Researcher: What surface does this binder cover?

Modeller: An acidic, partly hydrophobic patch of helix, strands and loops on KNR4, a cell wall assembly/cell proliferation coordinating protein from Pseudanabaena.

Researcher: The target sequence, possibly a single domain, is: MKSKKMIMNSLKKIEYILEKILKLDRDPRRQSELIAGLPKQEIIDTFANHKLLPPDLLIQIYEKYNGILWLNPFFSFLSLESAFELYNAYRDIKKDCNDFAWESTWFPIFDQNADIQICINLENLSLITVDLECDSTEVIANHYEDYLDALVEVFEMGSYILQPYDSIELDELVWDELREKYKI

The starting 71-residue minibinder is: RRRRRRRDDRNLYDIVLFKAIIKRAIKILEELSTSDSDDDDDEKYKKLKKLLRRLKKLLQDYEDDDRDDDD

Modelled complex:
């Protein structure tokens, strides 16, 4: 079981990556928007109203940021309200379409243009992509820290490219090596 | 009667649900147009009718919200 100290390290890694992204020379109209965090008890109560228990990781993130808009073009860390809107949509999709391969422990935390979401599994902290465009789901990390460590390393190496329209793209060869190294 | 929610807050739920229903309806139509006639066509028709009813309900809810805002 991971300690509280380990969770603090995860938030530092997230903020390191965020700092790198925020310092890029991007069009001011496309800068990321950081939304003020929520009180801890409000976060717990919101999850409890949905009969869910938030992992400590999500409590600490939402205490600091209740959303990060335009982290990359059309890619956002969802506010708690928007995350639950999406969670409720998934539940309603599952009711209408029982072969929708989503599980109720998969909580959406990132959204790309309402087409692709990244969920965190509330029980084991794995990361899952839900691709509504292709109607598919894929586990992309057995634990979020493996993905986070790979991201930290790519940003430490400077192995990314700022593309037109301020899209940040990772060096594909470096990313493929890191994915194999971290087993993501 | 509650005040209408801001469009941004409601649009994500509606957009995701619309996309999921439409994509699945299209998939069923493609399967019906390319598969041999067999016993599972009736089940596909039932699924399609259910999805279309859900889509009609979502569209009606959306139109009702827009009408209230125009006043």
């Amino acid at each position: 079981m991971k300690s509280k100290k380990m969770i603090m390290n995860s938030l530092k890694k997230i903020e390191y990556i965020l700092e790198k992204i925020l310092k890029l020379d991007r069009d001011p109209r496309r800068q990321s928007e950081l939304i003020a965090g929520l009180p801890k008890q409000e976060i717990i109560d919101t999850f409890a109203n949905h009969k869910l228990l938030p992992p400590d990781l999500l409590i600490q993130i939402y205490e600091k940021y209740n959303g990060i808009l335009w982290l990359n073009p059309f890619f956002s860390f969802l506010s708690l309200e928007s995350a639950f809107e999406l969670y409720n949509a998934y539940r309603d999709i599952k009711k209408d379409c029982n072969d929708f391969a989503w599980e109720s422990t998969w909580f959406p935390i990132f959204d790309q243009n309402a087409d692709i979401q990244i969920c965190i599994n509330l029980e084991n902290l794995s990361l899952i992509t839900v691709d509504l465009e292709c109607d598919s789901t894929e586990v992309i990390a057995n634990h979020y820290e493996d993905y986070l460590d790979a991201l930290v390393e790519v940003f430490e190496m400077g192995s990314y490219i700022l593309q037109p329209y301020d899209s940040i793209e990772l060096d594909e060869l470096v990313w493929d090596e890191l994915r194999e190294k971290y087993k993501i | 009667r509650r005040r209408r929610r801001r469009r941004d807050d409601r649009n994500l739920y509606d957009i995701v649900l619309f996309k999921a229903i439409i994509k699945r309806a299209i998939k069923i139509l493609e399967e019906l147009s390319t598969s041999d006639s067999d016993d599972d066509d009736d089940e596909k028709y039932k699924k399609l009718k259910k999805l279309l009813r859900r889509l009609k309900k979502l569209l009606q809810d959306y139109e009702d919200d827009d009408r209230d805002d125009d006043d």

Modeller: All structures, and all verdicts on whether a mutation strengthens, weakens or maintains binding, are computed rather than measured.

Researcher: What does mutating the binder's arginine 54 to methionine do?

Modeller: It is expected to help, and becomes the incumbent, the design we build on. This helix 2 position gives up salt bridges to the target's Asp92 and Asp96 but still rests against Asp96. Packing apparently suffices here.

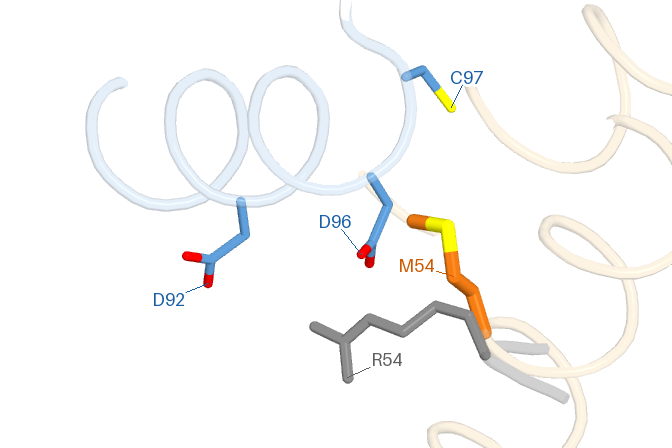
Arginine 54 to methionine, with the old side chain gray, the new one orange, and target residues Asp92, Asp96 and Cys97 blue. In every panel, a dashed line is a polar contact in that particular model; the text goes by what most predictions agree on, which may be fewer bonds.

Researcher: And arginine 24 to lysine with lysine 50 to arginine?

Modeller: That mutant ranks lower. In the incumbent, helix 1's Arg24 pairs with target Asp99 and Asp135, while helix 2's Lys50 hydrogen-bonds to the target backbone at Asp96. Both charges survive, but the mutant cannot be placed reliably, leaving the cause unclear.

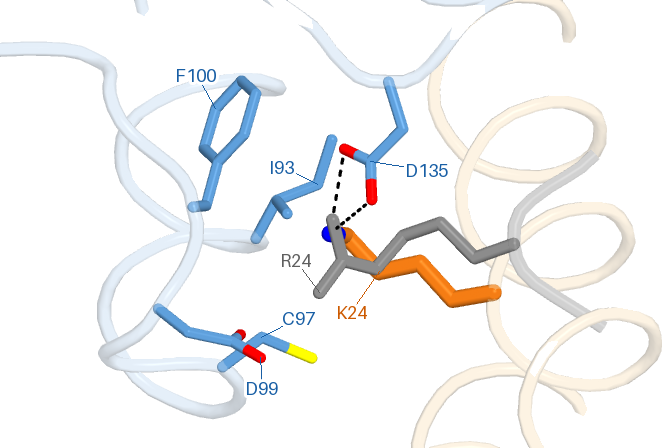
Arginine 24 to lysine, near target Cys97, Asp99 and Asp135.

Researcher: Aspartate 9 to glutamate?

Modeller: Predicted binding is essentially unchanged, so the incumbent stays. On helix 1, Asp9 lies near the target's similarly charged Glu81; glutamate avoids that encounter but finds no lasting partner.

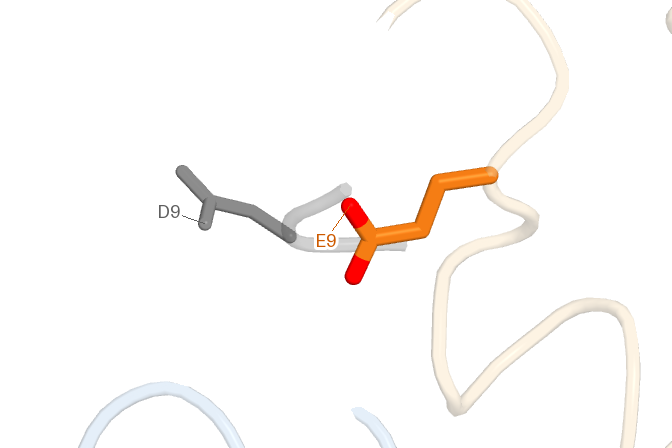
Aspartate 9 to glutamate, with the old binder overlaid on the new pose.

Researcher: What about tyrosine 13 to valine and arginine 24 to glutamine?

Modeller: The pair comes out ahead in the prediction and is kept. Helix 1's Tyr13 lies along target Glu85, Asn88 and Ala89 and hydrogen-bonds to Asp92; the smaller valine meets Ser82 and Glu85. Gln24 trades arginine's salt bridges for packing against target Phe100. The binder shifts, moving its Leu12 from target Leu86 to Asp111. The new seating may explain the gain, but neither mutation can take sole credit.

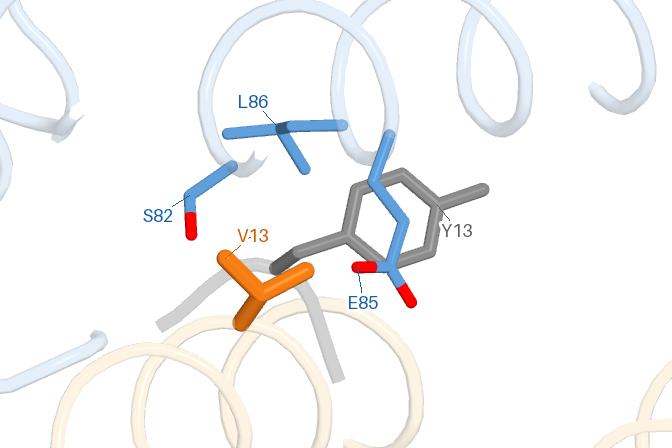
Tyrosine 13 to valine by target Ser82, Glu85 and Leu86, with the old binder overlaid on the new pose.

Researcher: Isoleucine 21 to proline, plus leucine 51 to glutamine?

Modeller: These are expected to hurt badly. The binder's Ile21 grazes target Ile93, and its Leu51 sits against target Cys97. No dependable pose emerges for the mutant. Proline may disrupt helix 1, while glutamine makes a hydrophobic spot on helix 2 polar.

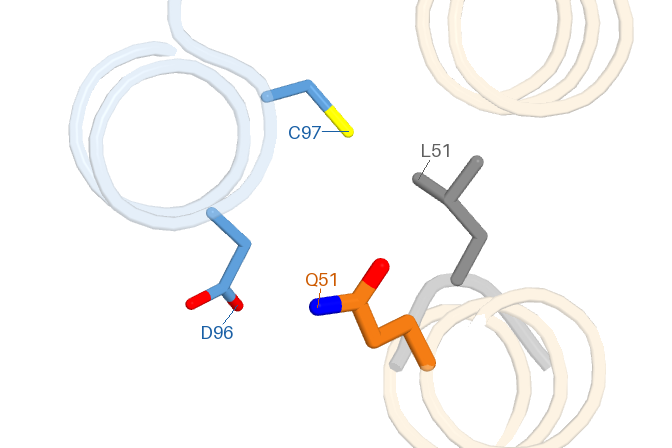
Leucine 51 to glutamine near target Asp96 and Cys97, with the mutant overlaid on the earlier pose.

Researcher: How do valine 13 to isoleucine and lysine 27 to isoleucine fare?

Modeller: They rank lower. Ile13 keeps valine's partners, but further along helix 1, Ile27 loses salt bridges to target Asp99 and Asp135 and merely brushes the latter. The lost charge is the likelier cause, though it isn't isolated.

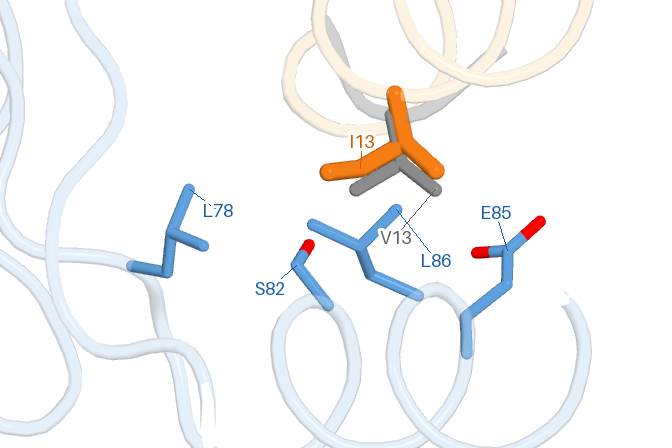
Valine 13 to isoleucine, beside target Ser82 and Glu85.

Researcher: Lysine 19 to serine?

Modeller: This is predicted to diminish binding. From helix 1, Lys19 lies against target Ala114 and forms a salt bridge with Asp115. Serine only skims target Leu132, suggesting that this site needs reach and positive charge.

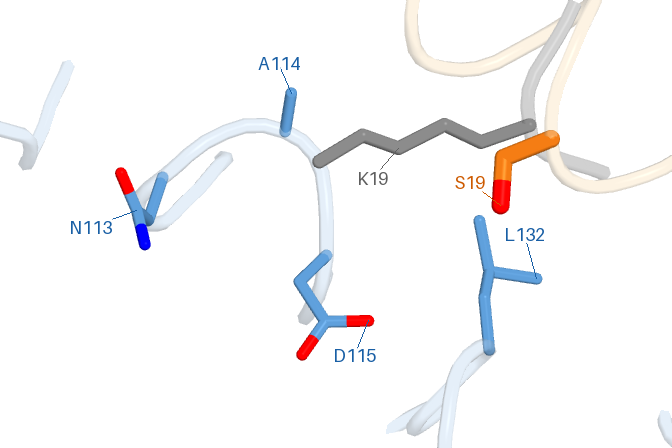
Lysine 19 to serine, with target Ala114, Asp115 and Leu132.

Researcher: What happens with isoleucine 28 to proline?

Modeller: It falls far behind in the prediction. A faint contact with target Cys97 disappears, as does the bridge from binder Lys27 to target Asp135. Proline lacks the backbone hydrogen that helices use for bonding, so it probably distorts helix 1.

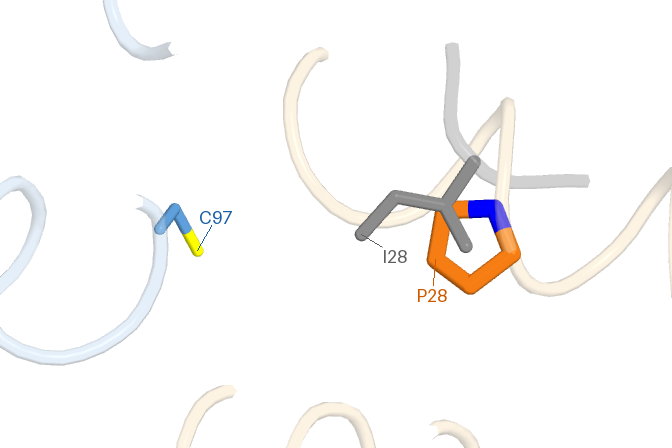
Isoleucine 28 to proline, near target Cys97.

Researcher: And glutamate 31 to tyrosine?

Modeller: It ranks far lower. Glu31, on helix 1, sits near the target's negative Asp99, whereas tyrosine makes no consistent contact. Removing a repulsion ought to be useful, so the contacts don't explain this result.

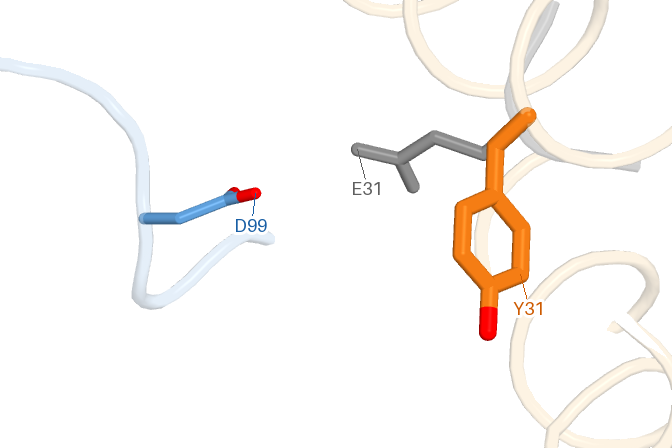
Glutamate 31 to tyrosine, near target Asp99.

Researcher: Arginine 6 to tryptophan, lysine 23 to histidine and glutamine 24 to tyrosine?

Modeller: Together they are predicted to diminish binding sharply, and the incumbent stands. The binder's Arg6, in a loop, has no regular partner, but its Lys23 pairs with target Glu133 and its Gln24 meets target Phe100. The mutant's placement is uncertain; mostly neutral histidine and bulky tyrosine are both suspects.

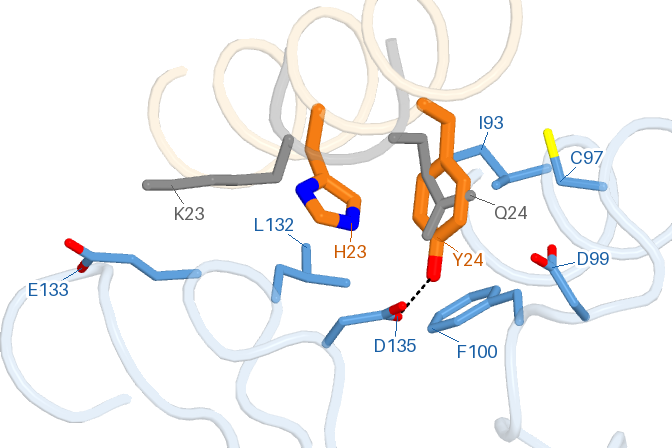
Glutamine 24 to tyrosine and lysine 23 to histidine, with target Phe100, Glu133 and Asp135.

Researcher: Leucine 17 to isoleucine?

Modeller: That is predicted to boost binding and is carried forward. This helix 1 residue keeps target Leu86 and Ala89 but leaves Tyr90. Meanwhile, binder Arg10 gains a salt bridge to target Glu85, and binder Lys19 hydrogen-bonds to the target backbone at Ala114. Branching nearer the backbone may seat the helix better.

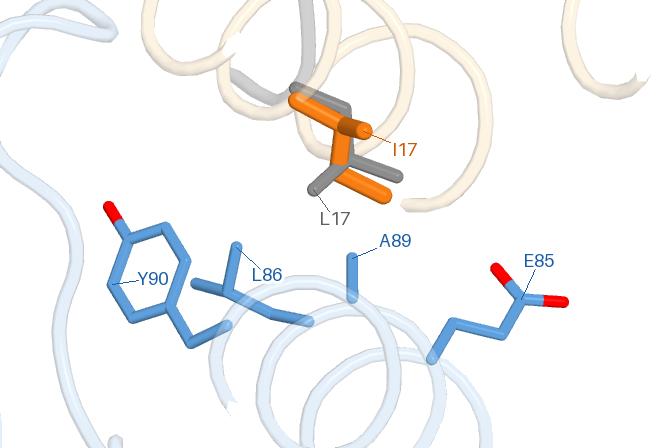
Leucine 17 to isoleucine, among target Leu86, Ala89 and Tyr90.

Researcher: What of arginine 6 to glycine, aspartate 9 to glutamate and aspartate 14 to phenylalanine?

Modeller: This mutant ranks higher and becomes the incumbent. Gly6 drops a glancing contact with target Ile35. Glu9 retains the contacts aspartate now makes with target Leu69, Ser79 and Ser82, adding packing against Ser82. Phe14 has no stable partner but removes a helix 1 negative charge near target Glu85, which now pairs with the binder's Arg5 instead of Arg10. Less repulsion may contribute, though the effects can't be separated.

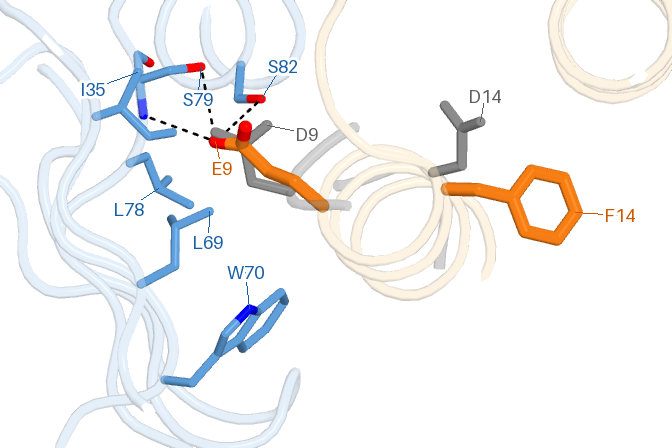
Aspartate 9 to glutamate and aspartate 14 to phenylalanine, with target Leu69, Ser79 and Ser82.

Researcher: Arginine 2 to isoleucine with lysine 47 to glutamate?

Modeller: The prediction is about level, so neither is kept. Loop position 2 stays unengaged, while position 47 on helix 2 goes from grazing target Asp96 to resting against Cys97.

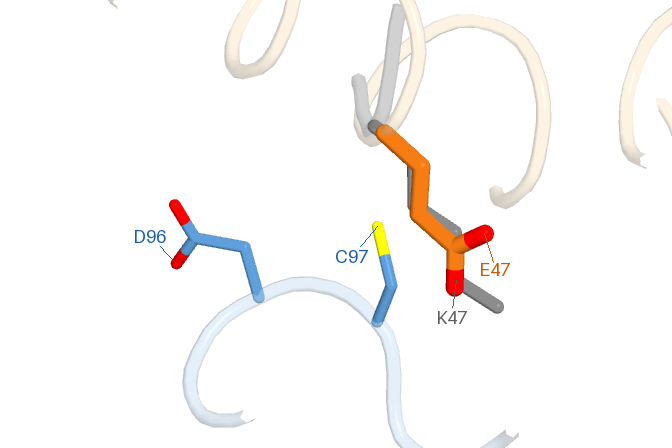
Lysine 47 to glutamate, beside target Asp96 and Cys97.

Researcher: Isoleucine 26 to glutamate, glutamate 31 to glutamine and methionine 54 to leucine?

Modeller: They come out far behind in the prediction. Gln31 gains a hydrogen bond to target Asp99, but Leu54 loses methionine's current packing against target Asp92 and Ile93. Position 26 has no settled target contact either way, so a charge there might disturb the binder's own fold. The blame can't be apportioned.

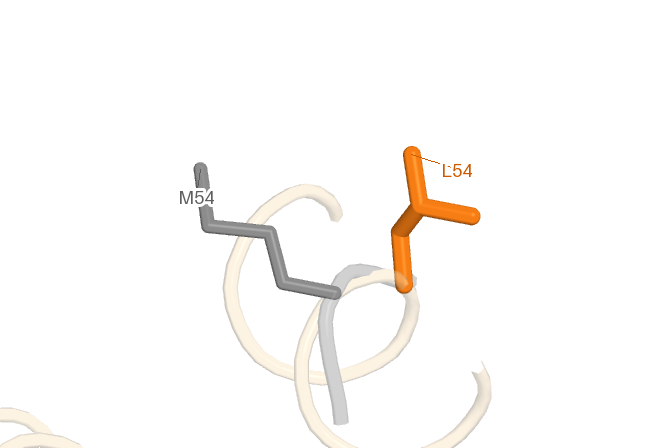
Methionine 54 to leucine, with the old binder overlaid on the new pose.

Researcher: Arginine 1 to serine, arginine 3 to aspartate and valine 16 to isoleucine?

Modeller: Little change is expected, and the incumbent remains. Neither new loop residue engages the target, although Arg3 lightly touches its Ala36 and Glu81 beforehand. On helix 1, Ile16 keeps target Leu86 and Ala114 and exchanges Gln117 for Asp111, so the extra bulk seems tolerated.

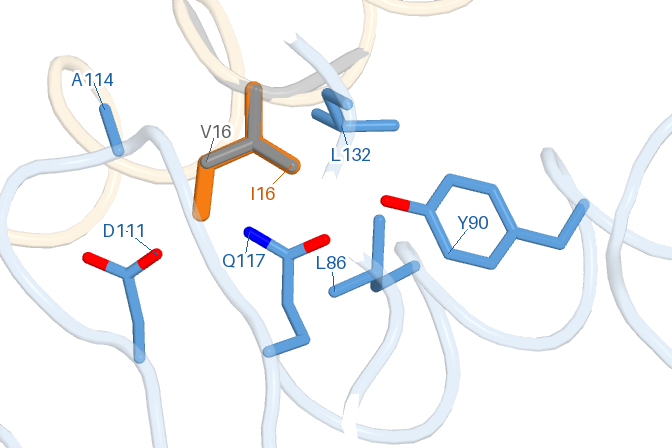
Valine 16 to isoleucine, among target Leu86, Asp111, Ala114 and Gln117.

Researcher: Which design is best overall?

Modeller: The incumbent carrying Gly6, Glu9, Val13, Phe14, Ile17, Gln24 and Met54. It ranks far higher than the start, with a confidently predicted interface.

Its sequence is: RRRRRGRDERNLVFIVIFKAIIKQAIKILEELSTSDSDDDDDEKYKKLKKLLRMLKKLLQDYEDDDRDDDD

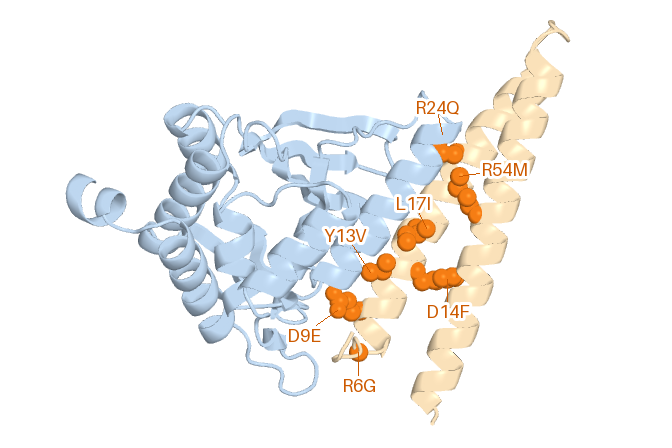
The whole complex, with the target pale blue, the binder pale orange and side chains that differ from the start as orange spheres.

Researcher: So what does this target want from a binder?

Modeller: The predictions favor a helix with an aliphatic face: binder Leu12, Val13, Val16 and Ile17 covering the target around Trp70, Ser82, Leu86 and Ala114. They favor positive side chains around that face, with binder Arg5 meeting target Glu81 and Glu85, and binder lysines 19, 23 and 27 meeting target Asp115, Glu133 and the Asp99–Asp135 pair, respectively.

The binder's Glu9 supplies hydrogen bonds to target serines, while its uncharged Gln24 and Met54 pack around target Ile93, so not every salt bridge seems necessary. The predictions argue against prolines in helix 1, stripping those lysines, or assuming that a like-charge neighbor must go: both mutants replacing the binder's Glu31 rank far lower.